Design review of an antibody Fv against V-set and immunoglobulin domain-containing protein 10

The target is the Ig-like C2-type domain of human V-set and immunoglobulin domain-containing protein 10.

Target sequence: PSLLSEPMKTCFTGGNVTLTCQVSGAYPPAKILWLRNLTQPEVIIQPSSRHLITQDGQNSTLTIHNCSQDLDEGYYICRADSPVGVREMEIWLS

Starting Fv, numbered sequentially along each chain: VH: EVQLEESGGGLVTPGGSLRLSCAASGYTSNVIYASWVRQTPEKRLEWVAFIRLGSGRTSYPDTVKGRFTISRDDAKNTLYLQMSSLQSEDTAMYYCTRRYKPEAEYWGRGTTLTVSS VL: QAVVTQESALTTSPGETVTLTCRSSTGAITGSYYANWVQEKPDHLFTGLIGATSVRNAGVPVRFSGSLIGGKAALTITGAQTEDEAIYFCALKSNYEWVFGGGTKLTVL

The predicted pose of the binder on its target:
């Protein structure tokens, strides 16, 4: 599958930001995961009060509420996992 | 400031093996991935190995797949390229690169590999 | 397999604006590809200029900018200076695979 996302996004402290990841060329639709690159091994982001994750077939979004530099700055990875392979793209949040 | 220094290049006969090293110094946080890129005598640039540092996932073009292996030693802040079954078309200047932010990669100074009988 | 094409050579003068282009053989460059621009100076000195199509590296003069124009990646130098004489490579990145262009030799006279 092919991925389309934005290479970077900005969130003001206390605000919200939405990261978007679009998959194309996958049947059935790929499983889309959001990863945080803060620690090793990387952590799969789970839905929570601060993280809203949606997926509508070919699109997934991660919305981060109440941004703070200490908690949220850095790379996020969108991973599309399908029977024909795995694709990833990175998004820098500042 | 980030500095990258490659070493280990030299003259190798066809079929031989060699390991290149790339020591990183300066700021090393927020590195998302690293790679090896070579410049051939014809001045063409080719990517030859990639590693995403968080997951350890690697990728190679078909021209070197199965012969080249990228790896790292995080304690030494060093990247490696193990090359085997070397052929004359592998002759090139080899550079390591690292990507920190969505900026373009930072490059080392290069080390020369010559494959000749 | 994609082939990335750049102008082989361009000539400009100090103070002029020049645009270098980067085209993919597989079609228009869209947001699924991240274009990167790298400058090569003697002696094999490579300096990253622009990543993610338009993001300038720290320390790179503001006269360098990157964009997508008409399905091509573009590096624009606004107000070229004599020290900008160099070879400029475009690299298209998609999911851990990179393809480099052949480089553009920029002469500033």
């Amino acid at each position: 599958p092919s991925l389309l996302s934005e290479p970077m996004k900005t969130c003001f402290t206390g605000g919200n930001v939405t990261l978007t990841c679009q998959v194309s060329g996958a049947y059935p639709p790929a499983k889309i995961l959001w990863l945080r690159n803060l620690t090793q091994p990387e952590v799969i982001i789970q839905p929570s009060s601060r993280h809203l994750i949606t997926q509508d077939g070919q699109n997934s979004t991660l919305t981060i509420h109440n941004c703070s530099q200490d908690l949220d700055e850095g790379y996020y990875i969108c991973r599309a996992d399908s029977p024909v392979g795995v694709r990833e793209m990175e998004i820098w949040l500042s | 400031e980030v500095q990258l220094e490659e070493s280990g290049g030299g003259l190798v006969t066809p079929g031989g093996s060699l390991r290149l090293s790339c020591a990183a110094s300066g700021y090393t946080s927020n590195v998302i991935y690293a790679s090896w890129v070579r410049q051939t005598p014809e001045k063409r640039l080719e990517w030859v190995a990639f590693i995403r540092l968080g997951s350890g996932r690697t990728s190679y073009p078909d021209t070197v797949k199965g012969r080249f292996t990228i790896s790292r030693d995080d304690a030494k802040n060093t990247l490696y390229l193990q090359m085997s079954s070397l052929q004359s078309e592998d002759t090139a200047m080899y550079y390591c690169t690292r990507r920190y932010k969505p900026e373009a990669e930072y490059w080392g100074r290069g080390t020369t590999l010559t494959v000749s009988s | 397999q994609a082939v990335v094409t750049q102008e082989s050579a361009l000539t400009t003068s100090p103070g002029e604006t020049v645009t270098l282009t980067c085209r993919s053989s597989t079609g228009a460059i869209t947001g699924s590809y991240y274009a990167n621009w790298v400058q090569e100076k003697p002696d094999h000195l490579f300096t990253g200029l622009i990543g993610a199509t338009s993001v300038r590296n720290a320390g790179v003069p503001v006269r360098f900018s990157g964009s997508l124009i008409g399905g091509k990646a573009a590096l624009t130098i606004t107000g070229a200076q004599t020290e900008d004489e160099a070879i400029y490579f475009c690299a298209l990145k998609s999911n851990y695979e990179w393809v480099f262009g052949g480089g553009t030799k920029l002469t500033v006279l």

All structures and binding effects described here are computed predictions, not measurements.

1. Carrying heavy-chain G54R and light-chain Y34G, the complex is predicted to be far less stable than the starting design, the first template. G54 in CDR-H2 grazes target N37, Q40 and E42, while Y34 in CDR-L1 rests against target P7 and M89. The variant has no reliable pose, and the pairing hides which mutation is responsible.

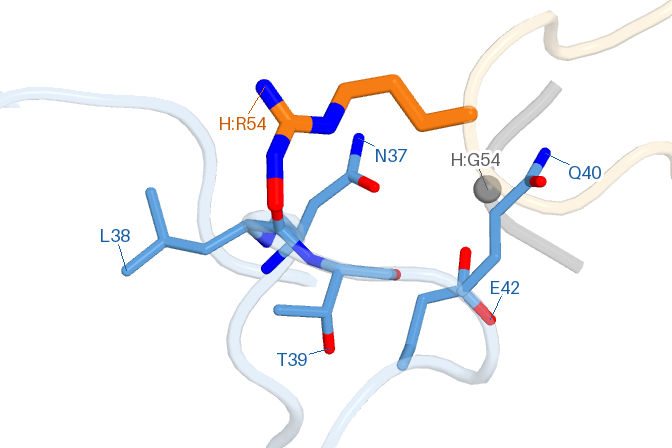
Heavy-chain G54R near target N37, Q40 and E42, with the old side chain gray, the new one orange and target residues blue. Here and below, any dashes link polar atoms that lie close in one sampled model; only those that persist from model to model count as bonds in the text.

2. The model suggests that light-chain Y34H leaves affinity about where it was. The smaller ring keeps target M89 but gives up P7. A new salt bridge from heavy-chain R57 to target E88 may offset one lost between light-chain K93 and target E90. The template stays.

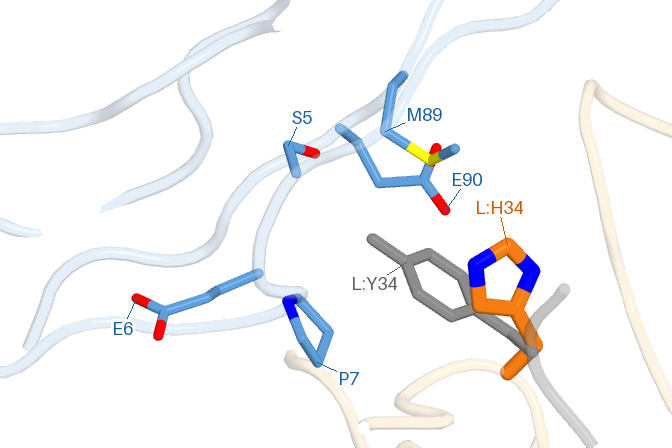
Light-chain Y34H beside target P7, M89 and E90.

3. With heavy-chain Y33R and G54W, predicted engagement of the target wanes sharply. Y33 in CDR-H1 only brushes target E90, and G54 has no side chain. Arginine might have paired with E90, and tryptophan may be too bulky, but no dependable pose emerges to test either idea.

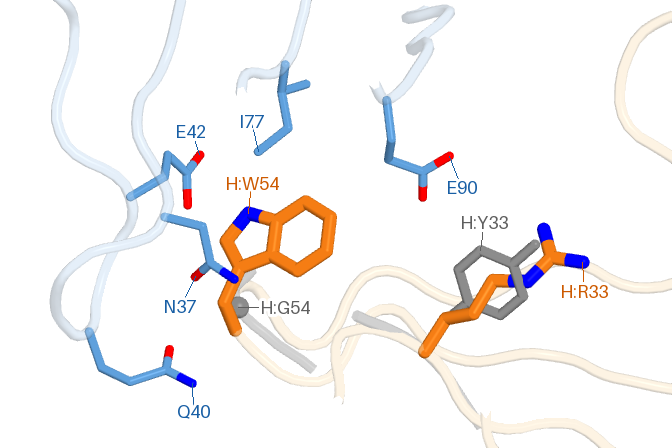
Heavy-chain Y33R and G54W among target N37, Q40, E42, I77 and E90.

4. Carrying heavy-chain G54R alone, the modelled complex appears about as stable as the template, which is kept. Arginine lies against target N37, L38 and E42, and hydrogen bonds form from the heavy-chain V31 backbone to target N37 and from heavy-chain D74 to target Q40, without net benefit. This tolerance implicates light-chain Y34G, alone or in combination, in variant 1.

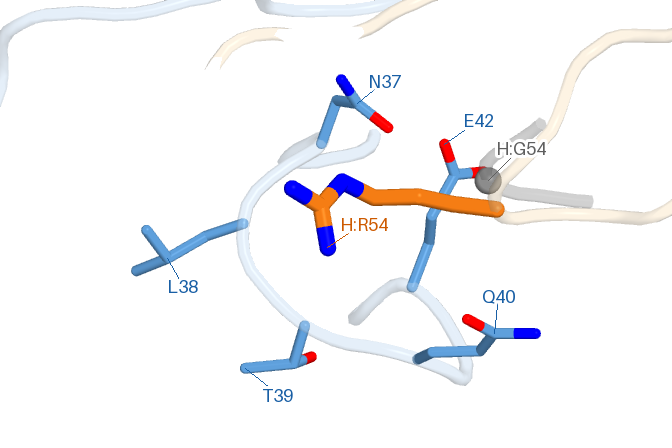
Heavy-chain G54R along target N37, L38, Q40 and E42.

5. The model suggests that heavy-chain G54E leaves affinity far lower than before. Glycine's light contact with the target loop gives way to an uncertain pose. Since the longer arginine is accepted here, repulsion from target E42 is a likelier cause than size.

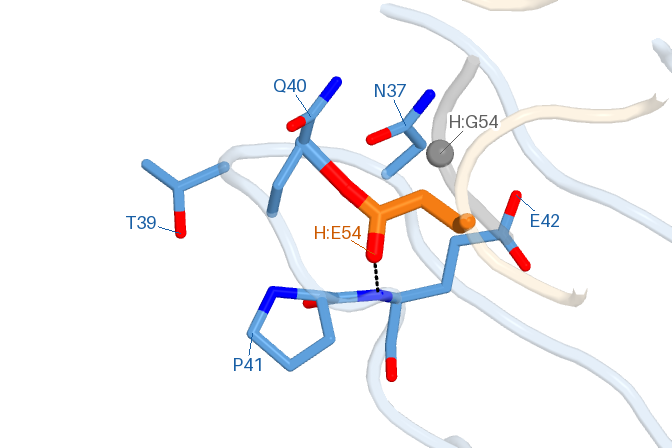
Heavy-chain G54E near target N37, Q40 and E42.

6. Engagement by the heavy-chain P102Y variant is predicted to fall steeply. In CDR-H3, proline sits against target M8 and W92, whereas tyrosine yields no trustworthy pose. The compact, rigid proline may both shape the loop and fit a space too tight for an aromatic ring.

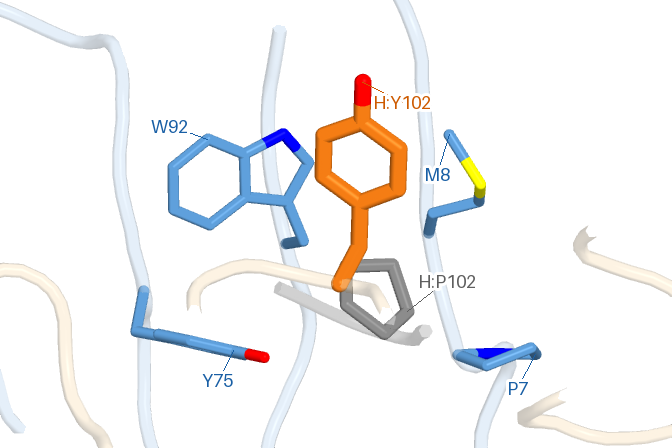
Heavy-chain P102Y, superimposed on the template's pose, with target P7, M8, Y75 and W92.

7. Carrying light-chain G31Y, the complex is computed to be about as stable as the template. Glycine in CDR-L1 skims target L4 and S5, and tyrosine merely skims S5 and M89. The ring seems to find nowhere to settle and is not adopted.

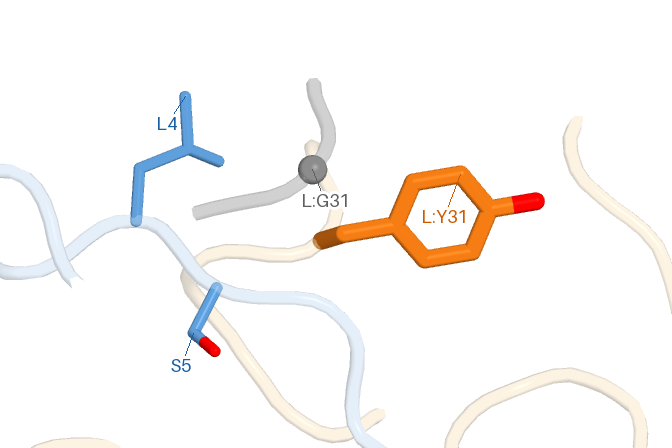
Light-chain G31Y beside target L4 and S5.

8. The model suggests that light-chain K93R raises affinity, and this variant becomes the template. Both side chains form a salt bridge from CDR-L3 to target E90, but arginine's broad guanidinium group may hold the carboxylate better. Light-chain V55 also gains contact with target M8, while light-chain N95 loses its hydrogen bond to the target E88 backbone.

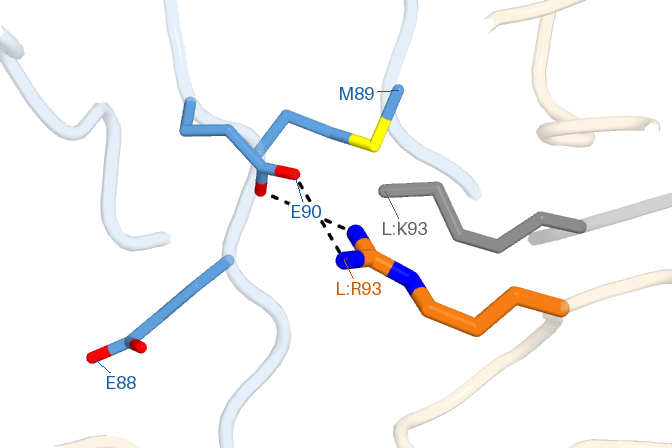
Light-chain K93R with target E88, M89 and E90.

9. With heavy-chain L53F, predicted engagement intensifies, and the mutation is carried forward. Leucine in CDR-H2 grazes target Q40, and phenylalanine only extends that light touch to N37 and E42. The benefit may be indirect: light-chain S94 now hydrogen-bonds to target R87, and light-chain N95 to the backbone of target V86 and E88. Heavy-chain I32 lets go of target I77, and heavy-chain R99 loses a salt bridge to target E90.

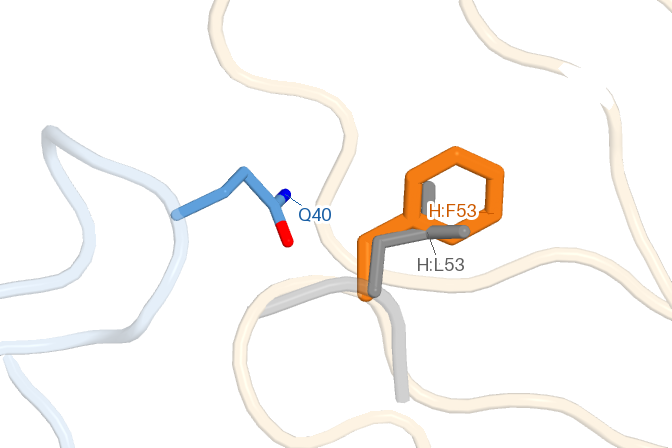
Heavy-chain L53F next to target Q40.

10. Carrying heavy-chain F53L and light-chain Y96S, the modelled complex appears far less stable than the template. Y96 in CDR-L3 lies against target E88 and hydrogen-bonds to it, while serine makes no lasting contact. Heavy-chain R52 also leaves target E42 and I77 and pairs with E90. Losing the tyrosine probably matters, but the reversion to leucine, which grazes only target Q40, also undoes the previous gain.

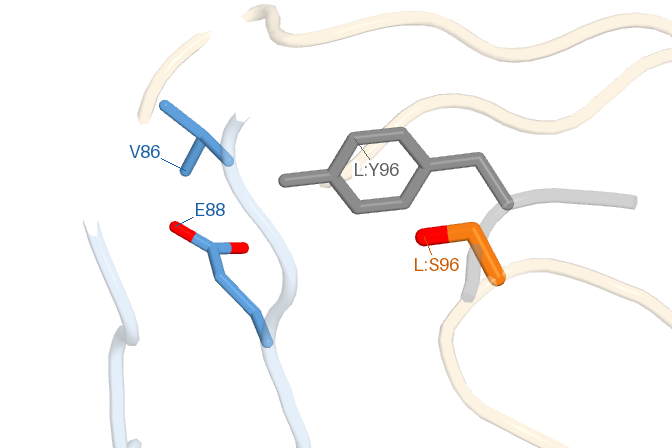
Light-chain Y96S with target V86 and E88.

11. The model suggests that light-chain G31K and S94G together lower affinity. Lysine turns a glancing contact into packing against target L4, and heavy-chain R99 regains its salt bridge to target E90. Glycine, however, cannot make serine's hydrogen bond to target R87. That loss is a plausible cause, though neither mutation is isolated.

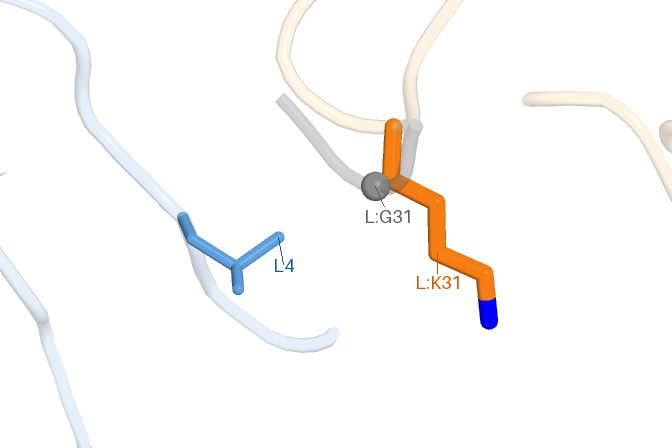
Light-chain G31K beside target L4.

12. Engagement by the light-chain Y34N variant is predicted to drop sharply. In this template, tyrosine covers target M89 and E90 and hydrogen-bonds to the E90 backbone, while asparagine scarcely reaches either. Together with the earlier tolerance of histidine, this suggests that the position needs a ring.

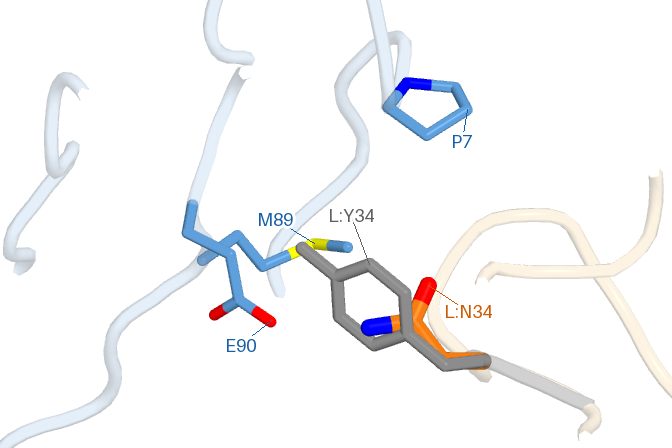
Light-chain Y34N facing target P7, M89 and E90.

13. Carrying light-chain Y34F, the modelled complex appears less stable than the template. Phenylalanine preserves the packing on target M89 and E90 but lacks the hydroxyl for the backbone hydrogen bond. Light-chain N95 also trades its bonds to the target V86 and E88 backbone for one to R87. The milder loss than with asparagine suggests that ring and polar group both contribute.

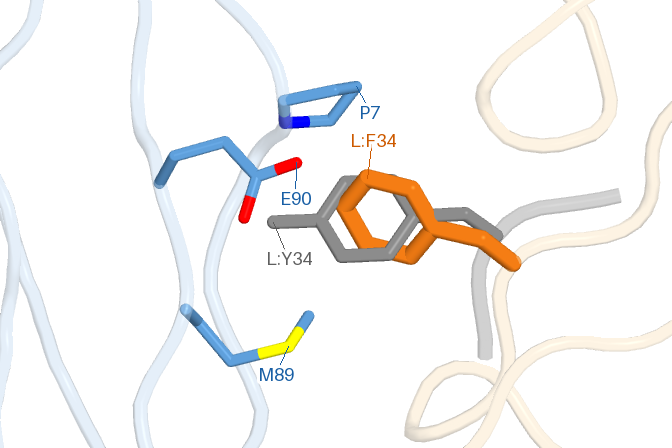
Light-chain Y34F facing target P7, M89 and E90.

14. The model suggests that heavy-chain I32L and E105K raise affinity, and both enter the template. Leucine in CDR-H1 contacts target N37, Y75 and E90 as isoleucine does, and position 105 in CDR-H3 has no steady contact either way. Heavy-chain N30 gains a hydrogen bond to the target L38 backbone, and heavy-chain G54 a backbone-to-backbone bond with target E42. Altered loop seating or added positive charge near an acidic surface could be responsible, so neither mutation takes the credit.

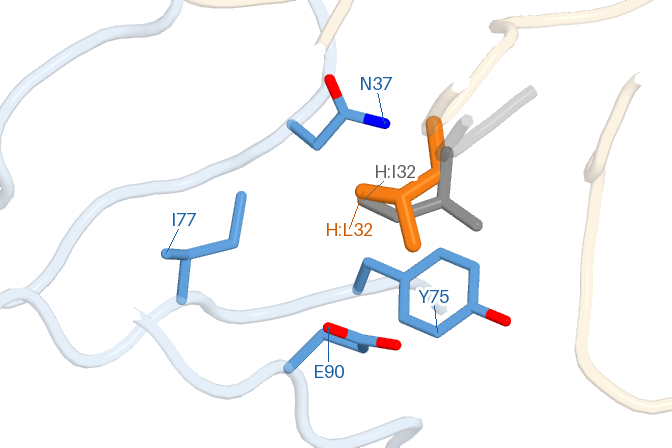
Heavy-chain I32L among target N37, Y75, I77 and E90.

15. With heavy-chain F53L alone, predicted engagement wanes. The F53 backbone hydrogen-bonds to target Q40 in this template, whereas leucine only brushes it. Heavy-chain framework residue R72 also loses its bond to Q40, though light-chain A52 gains contact with target P7. Phenylalanine seems to help position the loop, and it stays.

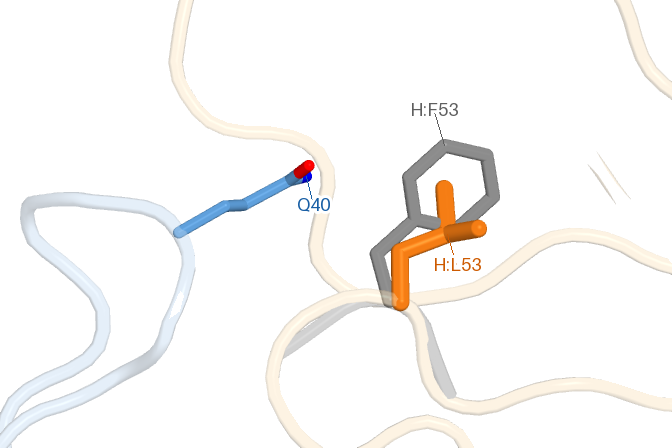
Heavy-chain F53L next to target Q40.

16. Carrying heavy-chain Y33N and light-chain S32G, the complex is predicted to be far less stable than the template. Y33 has only a faint contact with target E90, and S32 in CDR-L1 hydrogen-bonds to the target L3 backbone. No credible pose remains. Y33 is also replaced in variant 3, hinting at a structural role, but it is never changed alone.

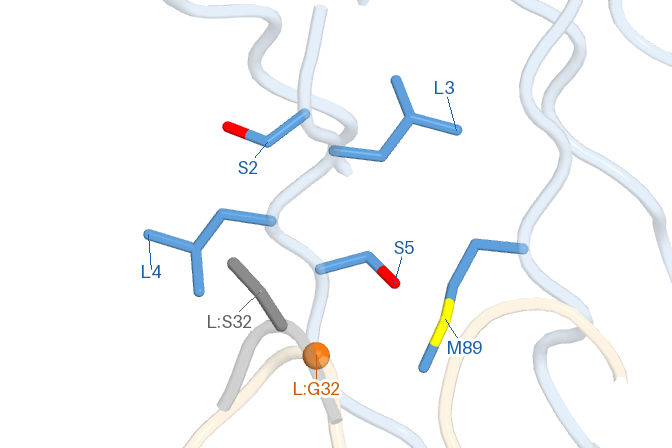
Light-chain S32G near target S2, L3, L4, S5 and M89.

17. The model suggests that heavy-chain F53P leaves affinity lower than before. Proline makes no stable contact, and the backbone bond to target Q40 passes to heavy-chain G54. Heavy-chain Y33 moves against target Y75 and E90, while heavy-chain L32 loses target N37 and Y75, and N30 its bond to target L38. Proline's constrained backbone may unsettle both loops.

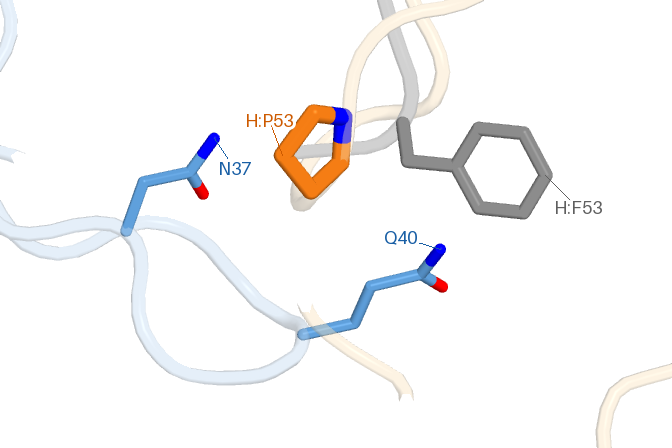
Heavy-chain F53P near target N37 and Q40.

The best design is variant 14, carrying heavy-chain I32L, L53F and E105K and light-chain K93R. It has a confidently modelled interface and is predicted to bind far better than the starting Fv.

Final sequence: VH: EVQLEESGGGLVTPGGSLRLSCAASGYTSNVLYASWVRQTPEKRLEWVAFIRFGSGRTSYPDTVKGRFTISRDDAKNTLYLQMSSLQSEDTAMYYCTRRYKPEAKYWGRGTTLTVSS VL: QAVVTQESALTTSPGETVTLTCRSSTGAITGSYYANWVQEKPDHLFTGLIGATSVRNAGVPVRFSGSLIGGKAALTITGAQTEDEAIYFCALRSNYEWVFGGGTKLTVL

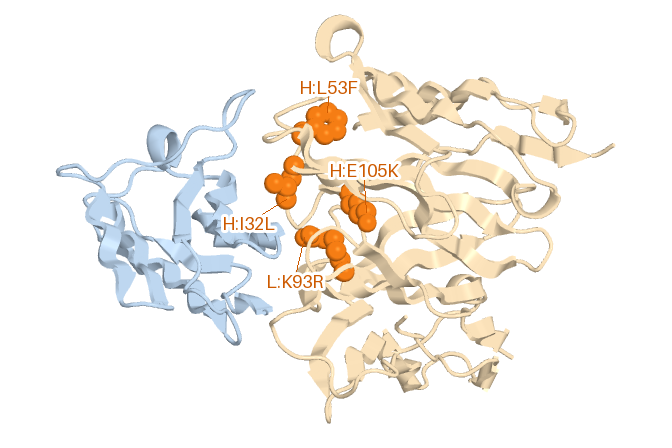
The final complex, with the target pale blue, the binder pale orange and side chains that differ from the start as orange spheres.

The predictions favor a light chain that combines positive charge, aromatic rings and hydrogen bonds along the target strand from V86 to E90. Arginine at 93 pairs with target E90, and tyrosine at 34 covers target M89 and bonds to the E90 backbone. S94, N95 and Y96 supply polar contacts to target V86, R87 and E88, and S32 to target L3, though none of these four is tested alone.

On the heavy chain, the predictions favor phenylalanine at 53 beside target Q40, glycine or arginine at 54, and proline at 102 against target Y75 and W92. R52 bridges target E42 and E88, and L32 fits against target N37, Y75 and E90, its benefit established in the model only together with K105. They disfavor glutamate at heavy-chain 54, leucine or proline at 53, tyrosine at 102, and loss of the ring or hydroxyl at light-chain 34, where only histidine proves neutral, on the starting template. Replacing heavy-chain Y33 or light-chain Y96 also looks risky, on the evidence of paired mutations.